# Mutating a minibinder against a Streptosporangiales VOC family protein

The target was a VOC family protein from Streptosporangiales, or possibly one domain of it.

Target sequence: MTTTTLASVVFDCADPAALAAFYAKATGWRVGSGDADFAVLEGGPVSVAFQRVEGYRGPGWPDDAKHAHLDLKVADVETATKDLAALGATVPEFQPGGGDWTVLLDPEGHPFCVMSS

Starting binder sequence: SKPIILELKRLDDGRFEAIVREEGDEEEVSVPFNEDVDASIDSIVDEGDYRFVRVLFFDANGNEILSLTFVFKSS

A model of the two together, with the target as the first chain:
């Protein structure tokens, strides 16, 4: 008998445990079970997971930026951006959101957005 | 600019896949889900050579569960 499991959302990365820890701090969600090759965030409305891919290079920003990325709702964008930068995120110069949302790069350089709830 | 196509497909294994692409483009960006989802395009922003498509995803009860931004290079 074959059991099929569908992951809700999985992002490829170089270091699942480190990236899951970063996003746990960014969201208030918690790191669930996992190992060096796979880590899961729980506590949000959907599971988000990180899968290790050997030699992973994420999308660029803005060049080579074809991808899908997370949009995170925060209470205050300016405050969240400062806190996330302290946690290892970077704020790139190219900001297409016109003030409505802010692009950040996670510690692996993977783009994600923050916006007011 | 090209229309954005959002397709929701149920796969044979019970997974659900959301596919976003520009009309006429061979490349697509897809996201698998562990459950049935509904989706709608929330915004499209063109800036420089790039297009940013925000898609909201909803569970069977209509609750928003995820927001993703799909990024394409304008041709």
């Amino acid at each position: 008998m074959t059991t099929t499991t569908l992951a809700s959302v999985v992002f490829d990365c170089a270091d699942p445990a480190a990236l899951a820890a970063f996003y746990a701090k960014a969201t208030g969600w918690r790191v669930g079970s996992g190992d060096a090759d796979f880590a899961v965030l729980e506590g949000g409305p959907v599971s988000v997971a990180f899968q290790r891919v050997e030699g992973y290079r994420g999308p660029g920003w803005p060049d080579d930026a074809k991808h899908a990325h997370l949009d995170l709702k925060v209470a205050d964008v300016e405050t969240a951006t400062k806190d996330l930068a302290a946690l290892g995120a970077t704020v790139p110069e190219f900001q297409p959101g016109g003030g409505d949302w802010t692009v950040l790069l996670d510690p692996e350089g993977h783009p994600f957005c923050v916006m007011s709830s | 600019s090209k229309p954005i196509i959002l397709e929701l497909k149920r796969l044979d294994d019970g997974r659900f896949e959301a596919i976003v692409r520009e009309e006429g483009d061979e490349e697509e960006v897809s996201v698998p889900f562990n459950e049935d989802v509904d989706a709608s395009i929330d915004s499209i922003v063109d800036e420089g050579d790039y297009r940013f498509v925000r898609v909201l995803f909803f569970d069977a009860n209509g609750n928003e569960i995820l927001s993703l931004t799909f990024v394409f290079k304008s041709s």

All structures here were modeled, so read every binding effect as a prediction rather than a measurement.

## 1. Asp13Ser, Tyr50Arg, Arg54Val

With these mutations, predicted affinity went down. Binder Tyr50 had packed against target Pro62 and hydrogen-bonded to its backbone, Arg54 had rested on target Asp71 and Met115, and Asp13 had no steady contact. The variant could not be placed confidently, leaving the cause open.

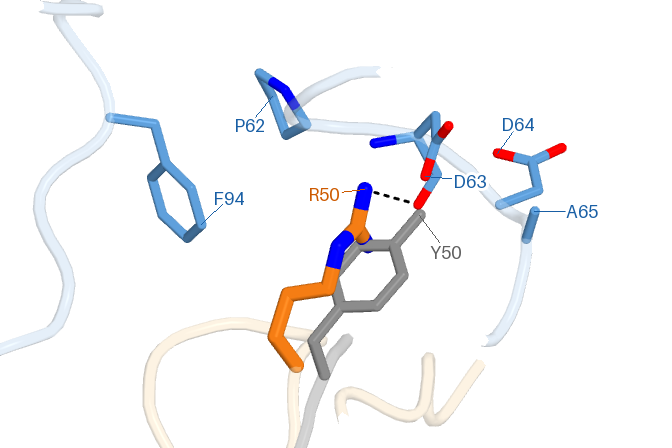
Tyr50Arg near target Pro62 and Phe94, with the old side chain gray, the new one orange and target residues blue. The close-ups each come from a single predicted structure, whose polar contacts are dashed; the description keeps to bonds found in a majority of the models.

## 2. Asp25Glu, Thr69Val, Phe70Asp, Phe72Leu

Once these were introduced, the binder was predicted to be weaker, with no reliable pose. Binder Thr69 had hydrogen-bonded to target Asp71, while Phe70 and Phe72 lay against target Ala68 and Lys66. Removing a hydroxyl and putting a charge at a packing position were both plausible costs.

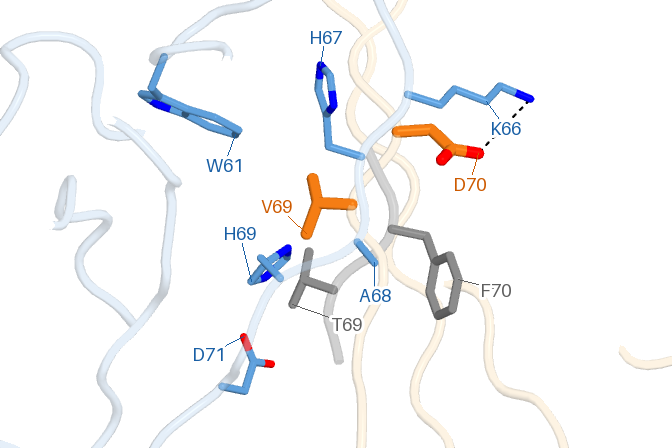
Thr69Val and Phe70Asp beside target Ala68, His69 and Asp71.

## 3. Asn34Val, Glu47Asp

The model suggested that this pair enhanced target recognition. Binder position 34 traded a hydrogen bond and packing with target Leu6 for packing on Ala7, while the shorter Asp47 touched target Phe94 as well as Pro96. Valine's preference for strands may have helped. Both mutations entered the parent sequence.

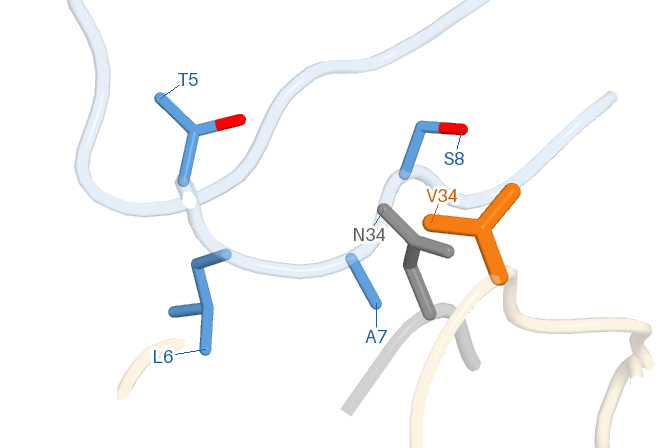
Asn34Val beside target Leu6 and Ala7.

## 4. Thr69Tyr

For Thr69Tyr alone, predicted affinity fell sharply and the binding mode became uncertain. The binder's threonine had paired backbones with target His69 and hydrogen-bonded to Asp71. I suspect this spot needed a compact hydroxyl, which neither tyrosine nor the earlier valine supplied.

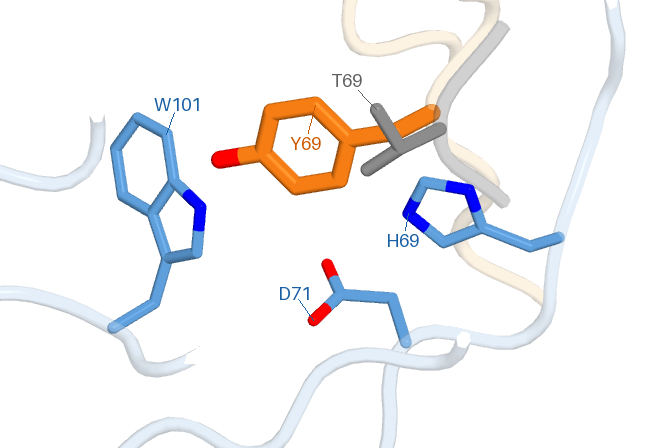
Thr69Tyr with target His69, Asp71 and Trp101.

## 5. Val29Leu, Tyr50Val, Ile65Lys, Leu68Phe

These four made a much weaker predicted binder that could not be docked convincingly. Each replaced a packing residue: Val29 against target Lys66 through Ala68, Tyr50 against target Pro62 and Phe94, Ile65 against target Pro45, and Leu68 against target Leu70. Their effects could not be separated.

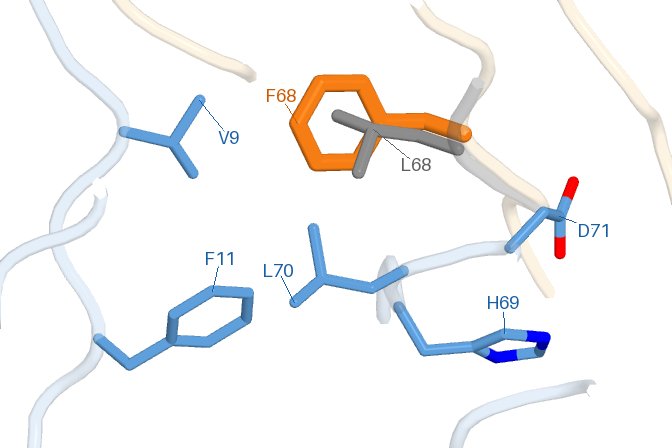
Leu68Phe near target Val9, Phe11 and Leu70.

## 6. Glu35Tyr, Phe52Leu, Leu66Tyr

In the model, this set badly hindered recognition, leaving no trustworthy pose. Binder Phe52 had contacted target Trp61, Phe94, Pro96 and Trp101, a ring-rich patch that leucine might fill poorly. Bulky tyrosines also replaced Glu35, against target Ala7, and Leu66, against target Val9 and Val46.

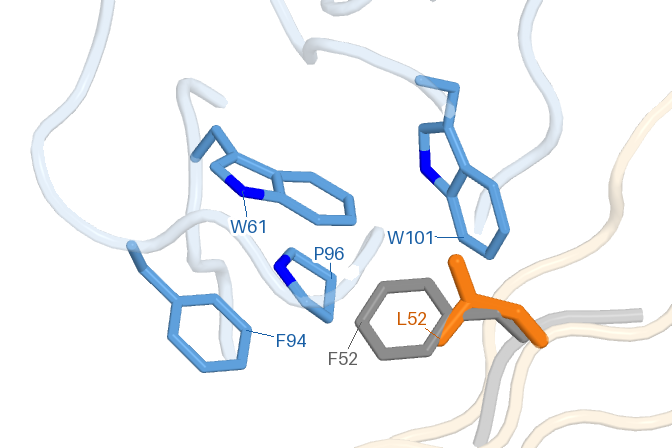
Phe52Leu among target Trp61, Phe94, Pro96 and Trp101.

## 7. Val31Ile, Phe33Leu, Phe52Val, Asp59Arg

The affinity prediction for this combination came back far lower, without a dependable complex. Binder Val31 had packed on target Val9, Phe33 had grazed it, and Asp59 had no steady contact. Losing the Phe52 ring was again a suspect.

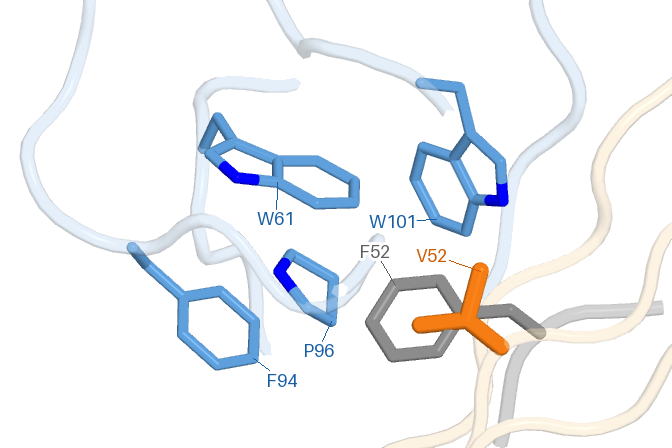
Phe52Val facing target Trp61, Phe94, Pro96 and Trp101.

## 8. Glu27Asp, Phe70Val, Val71Ser

With these in place, predicted binding was neither tighter nor weaker. Binder Asp27 still touched target Lys66 but lost the salt bridge, and Val70 only brushed target Ala68. Ser71 kept its backbone pairing with target His67 and packed on Trp61. Preserved pairing may explain the tolerance. The parent sequence stayed unchanged.

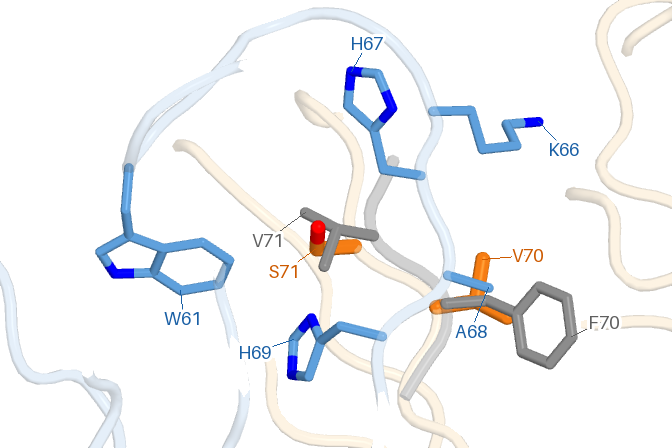
Val71Ser and Phe70Val near target Trp61, His67 and Ala68.

## 9. Tyr50Gln, Arg54Gln

Modeling suggested that this pair greatly impaired recognition, and the pose was unresolved. In the parent sequence, Tyr50 packed on target Pro62 and Phe94, while Arg54 formed a salt bridge with target Asp71. Glutamine offered neither a greasy surface nor a positive charge.

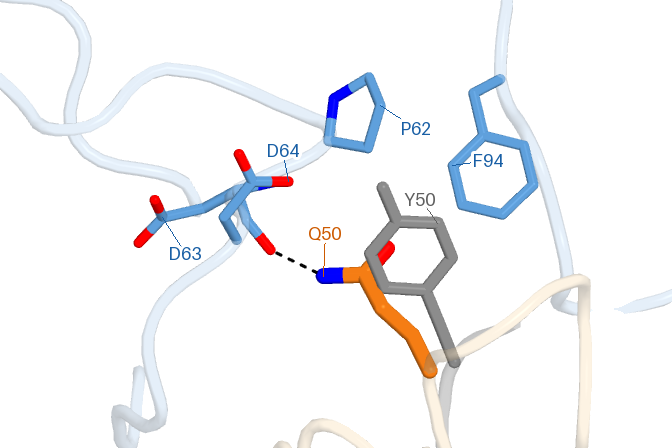
Tyr50Gln beside target Pro62 and Phe94.

## 10. Glu27Leu, Glu35Tyr, Tyr50Trp

Here predicted affinity dropped, with no credible placement. Leucine could not reproduce binder Glu27's salt bridge to target Lys66. The larger rings at 35 and 50 might also have crowded target Ala7 and Pro62, respectively.

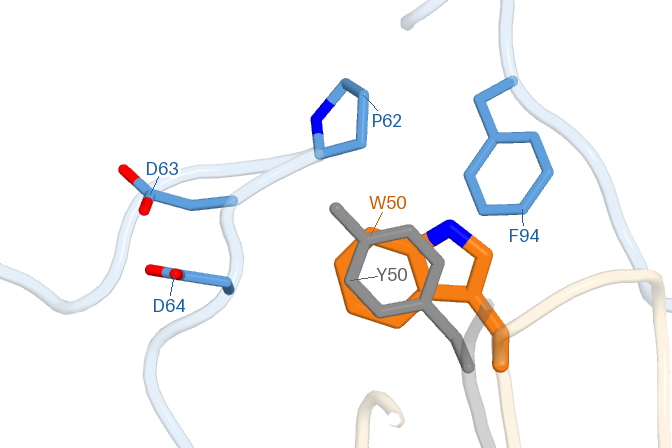
Tyr50Trp near target Pro62, Asp63 and Phe94.

## 11. Glu27Asp, Pro32Thr, Glu35Gly

Once these went in, the binder was predicted to be tighter. Binder Thr32 formed a backbone hydrogen bond with target Val10, and Val34 gained one with target Ala7. Proline lacks a backbone NH, so replacing it plausibly helped the strands pair. Gly35 only skimmed the target, and Asp27 this time held the salt bridge to target Lys66. All three were carried forward.

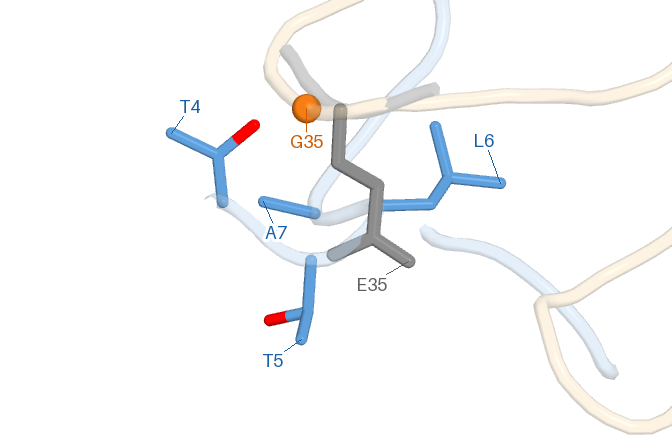
Glu35Gly beside target Thr5, Leu6 and Ala7.

## 12. Leu66Thr, Leu68Glu

The model indicated that these severely hindered recognition, and gave no firm pose. Binder Leu66 had packed on target Val9 and Val46, and Leu68 on target Leu70. This hydrophobic surface probably suited polar replacements poorly, especially a charged one.

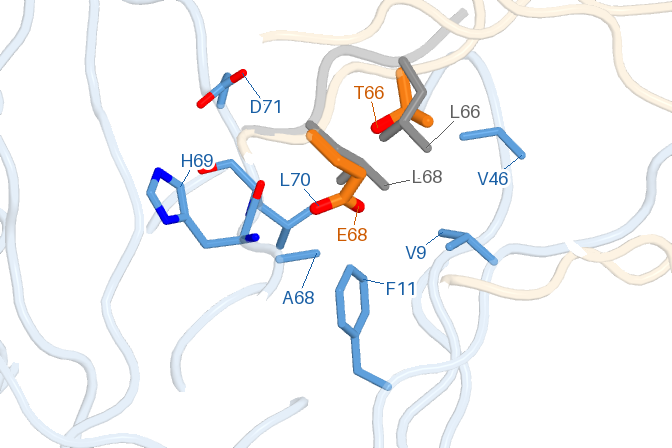
Leu68Glu and Leu66Thr, overlaid on the parent sequence's pose, near target Val9, Val46 and Leu70.

## 13. Glu28Pro

Predicted affinity went up with Glu28Pro. Both side chains made only glancing contact with target Lys66, but that lysine gained a salt bridge from binder Asp25, a backbone hydrogen bond from Asp27 and packing from Phe72. Proline may have stiffened the loop in a useful shape. It joined the parent sequence.

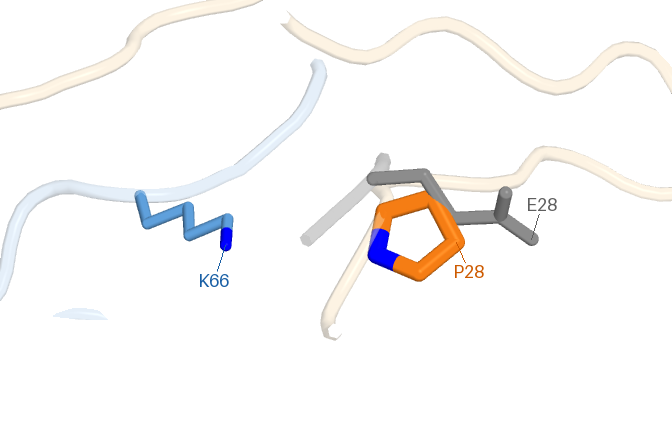
Glu28Pro next to target Lys66.

## 14. Phe52Ile

This single mutation produced a much weaker predicted binder. Isoleucine still touched target Pro96 and Trp101 but no longer reached Trp61. Farther away, binder Thr32 lost its backbone bond and Ile65 its packing. Together with the leucine and valine designs, this suggested that the patch needed an aromatic ring's reach.

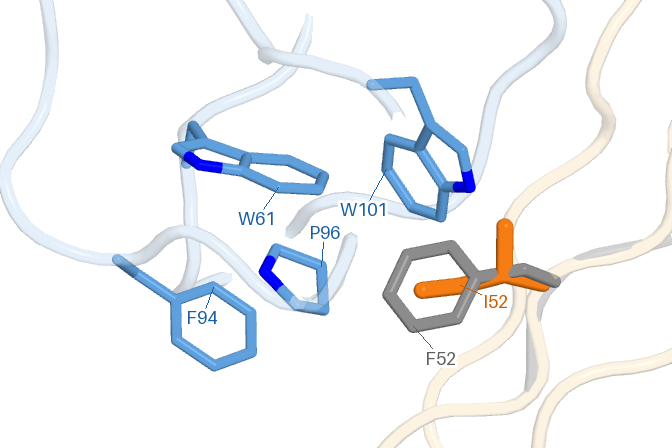
Phe52Ile among target Trp61, Pro96 and Trp101.

## 15. Val71Gln

According to the model, Val71Gln strongly hindered recognition. Glutamine added hydrogen bonds to target His67 and the Asp63 backbone, yet binder Thr32 and Val34 lost their backbone bonds to target Val10 and Ser8, with Val34 gaining one to Leu6. Since serine had been tolerated in design 8, length seemed a likelier problem than polarity.

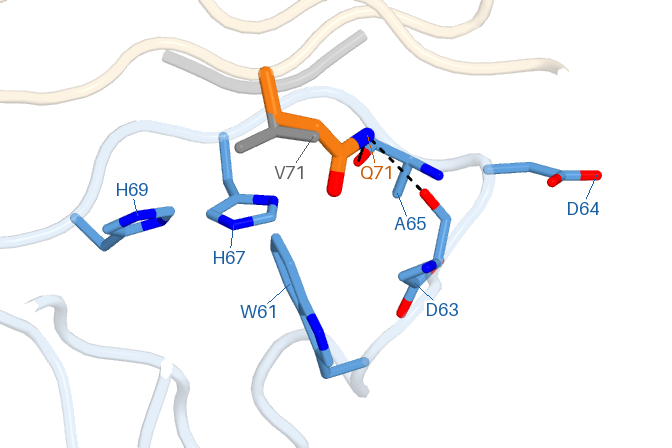
Val71Gln near target Asp63, Ala65 and His67.

## 16. Phe33Ile, Tyr50Gln, Leu68Pro

The affinity prediction for this trio was far down, with no well-defined complex. Binder Phe33 had packed on target Leu6 and Val9, Tyr50 on target Pro62 and Phe94, and Leu68 on target Leu70. Besides disturbing that packing, the proline could have distorted the strand that paired with the target.

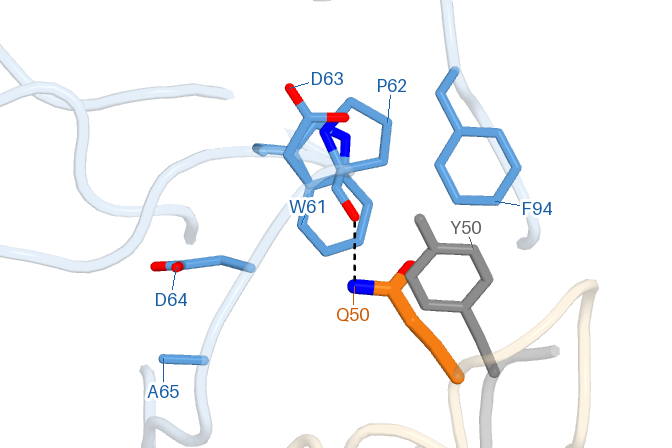
Tyr50Gln near target Trp61, Pro62 and Phe94.

## 17. Ser30Ile, Asp49Glu, Tyr50Leu, Ser74Arg

With these four introduced, the binder became tighter in the prediction. Only Leu50 made steady contact, giving up target Pro62 and packing on Trp61 and Phe94. A medium-sized hydrophobe may have fitted better than the polar, smaller or bulkier replacements tried earlier, though none was tested alone. All four were kept.

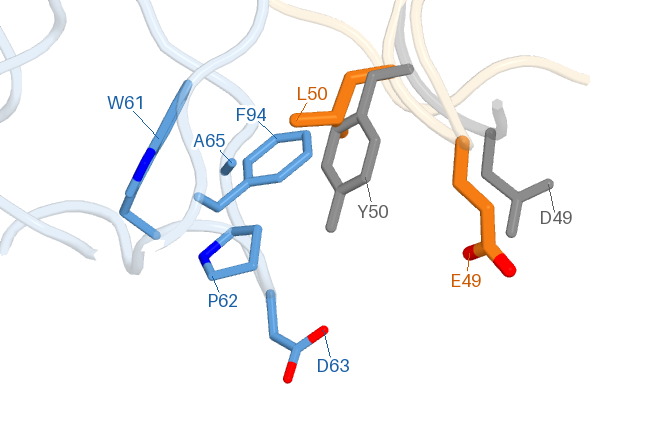
Tyr50Leu and Asp49Glu near target Trp61, Pro62 and Phe94.

## 18. Phe16Thr, Ala60Val, Phe72Leu

The model suggested that this set improved recognition. None of the new side chains steadily touched the target, and position 72 lost its packing on target Lys66. Elsewhere, binder Asp47 regained target Phe94 and Leu68 a backbone bond to target Asp71, while Leu50 lost target Trp61. These shifts did not clearly explain the gain. The design became the parent sequence.

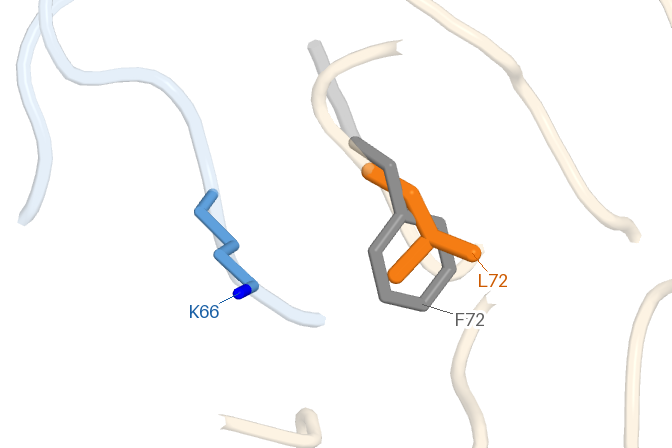
Phe72Leu beside target Lys66.

## 19. Asp25Glu, Arg54Glu, Leu66Gly

Predicted affinity for this design fell steeply. Binder Glu25 lost the salt bridge to target Lys66, Glu54 put a negative charge near target Asp71, and Gly66 abandoned target Val9 and Val46. Binder Ser67 also lost its backbone pairing with target Asp71. Repulsion and lost packing probably both contributed.

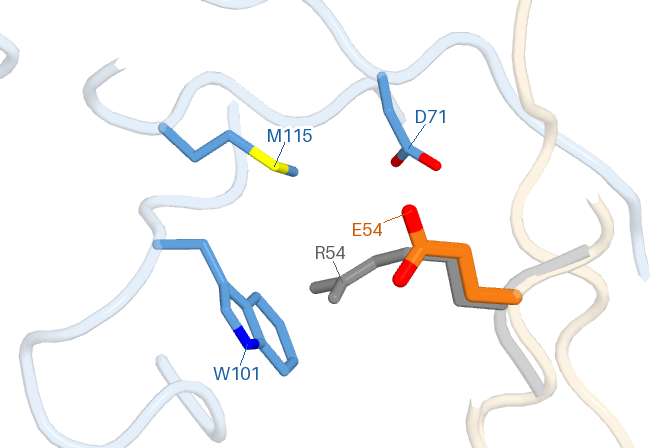
Arg54Glu near target Asp71, Trp101 and Met115.

## What the predictions favored

Design 18 was the best overall, with a confidently modeled interface and far better predicted binding than the start.

Final binder sequence: SKPIILELKRLDDGRTEAIVREEGDEDPVIVTFVGDVDASIDSIVDDGELRFVRVLFFDVNGNEILSLTFVLKRS

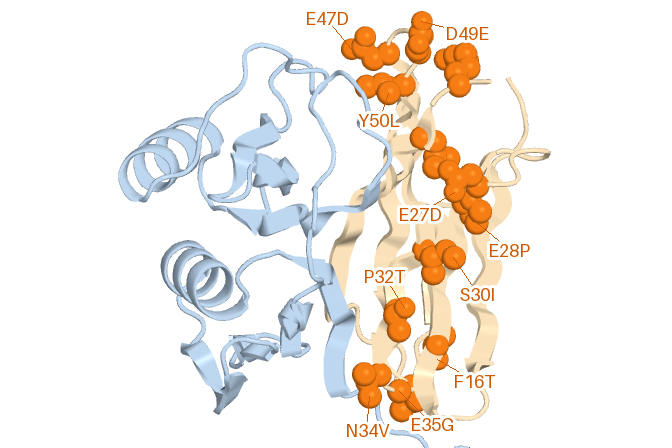
The final complex, with the target pale blue, the binder pale orange and side chains that differ from the start as orange spheres.

The predictions favored backbone pairing along two target strands: binder Thr32 and Val34 with target Ala7 through Val10, and binder Ser67, Thr69 and Val71 with target His67 through Asp71. Small hydroxyl side chains suited binder positions 67 and 69, and a short side chain suited 71.

Binder Phe52, against target Trp61, Pro96 and Trp101, was best left aromatic. Binder Leu50 and Asp47 met target Phe94, while hydrophobes at binder positions 29, 33, 65, 66 and 68 covered target Ala68, Val9, Pro45, Val46 and Leu70. Among charges, the models favored binder Asp25 and Asp27 beside target Lys66, supported by Pro28, along with binder Glu64 beside target Lys73 and Arg54 near target Asp71 and Met115.

The clearest things to avoid were isoleucine at binder position 52, tyrosine at 69 and glutamine at 71. With evidence only from combined mutations, the predictions also disfavored an acid at 54, polar residues at 50, 66 or 68, and proline in the pairing strands.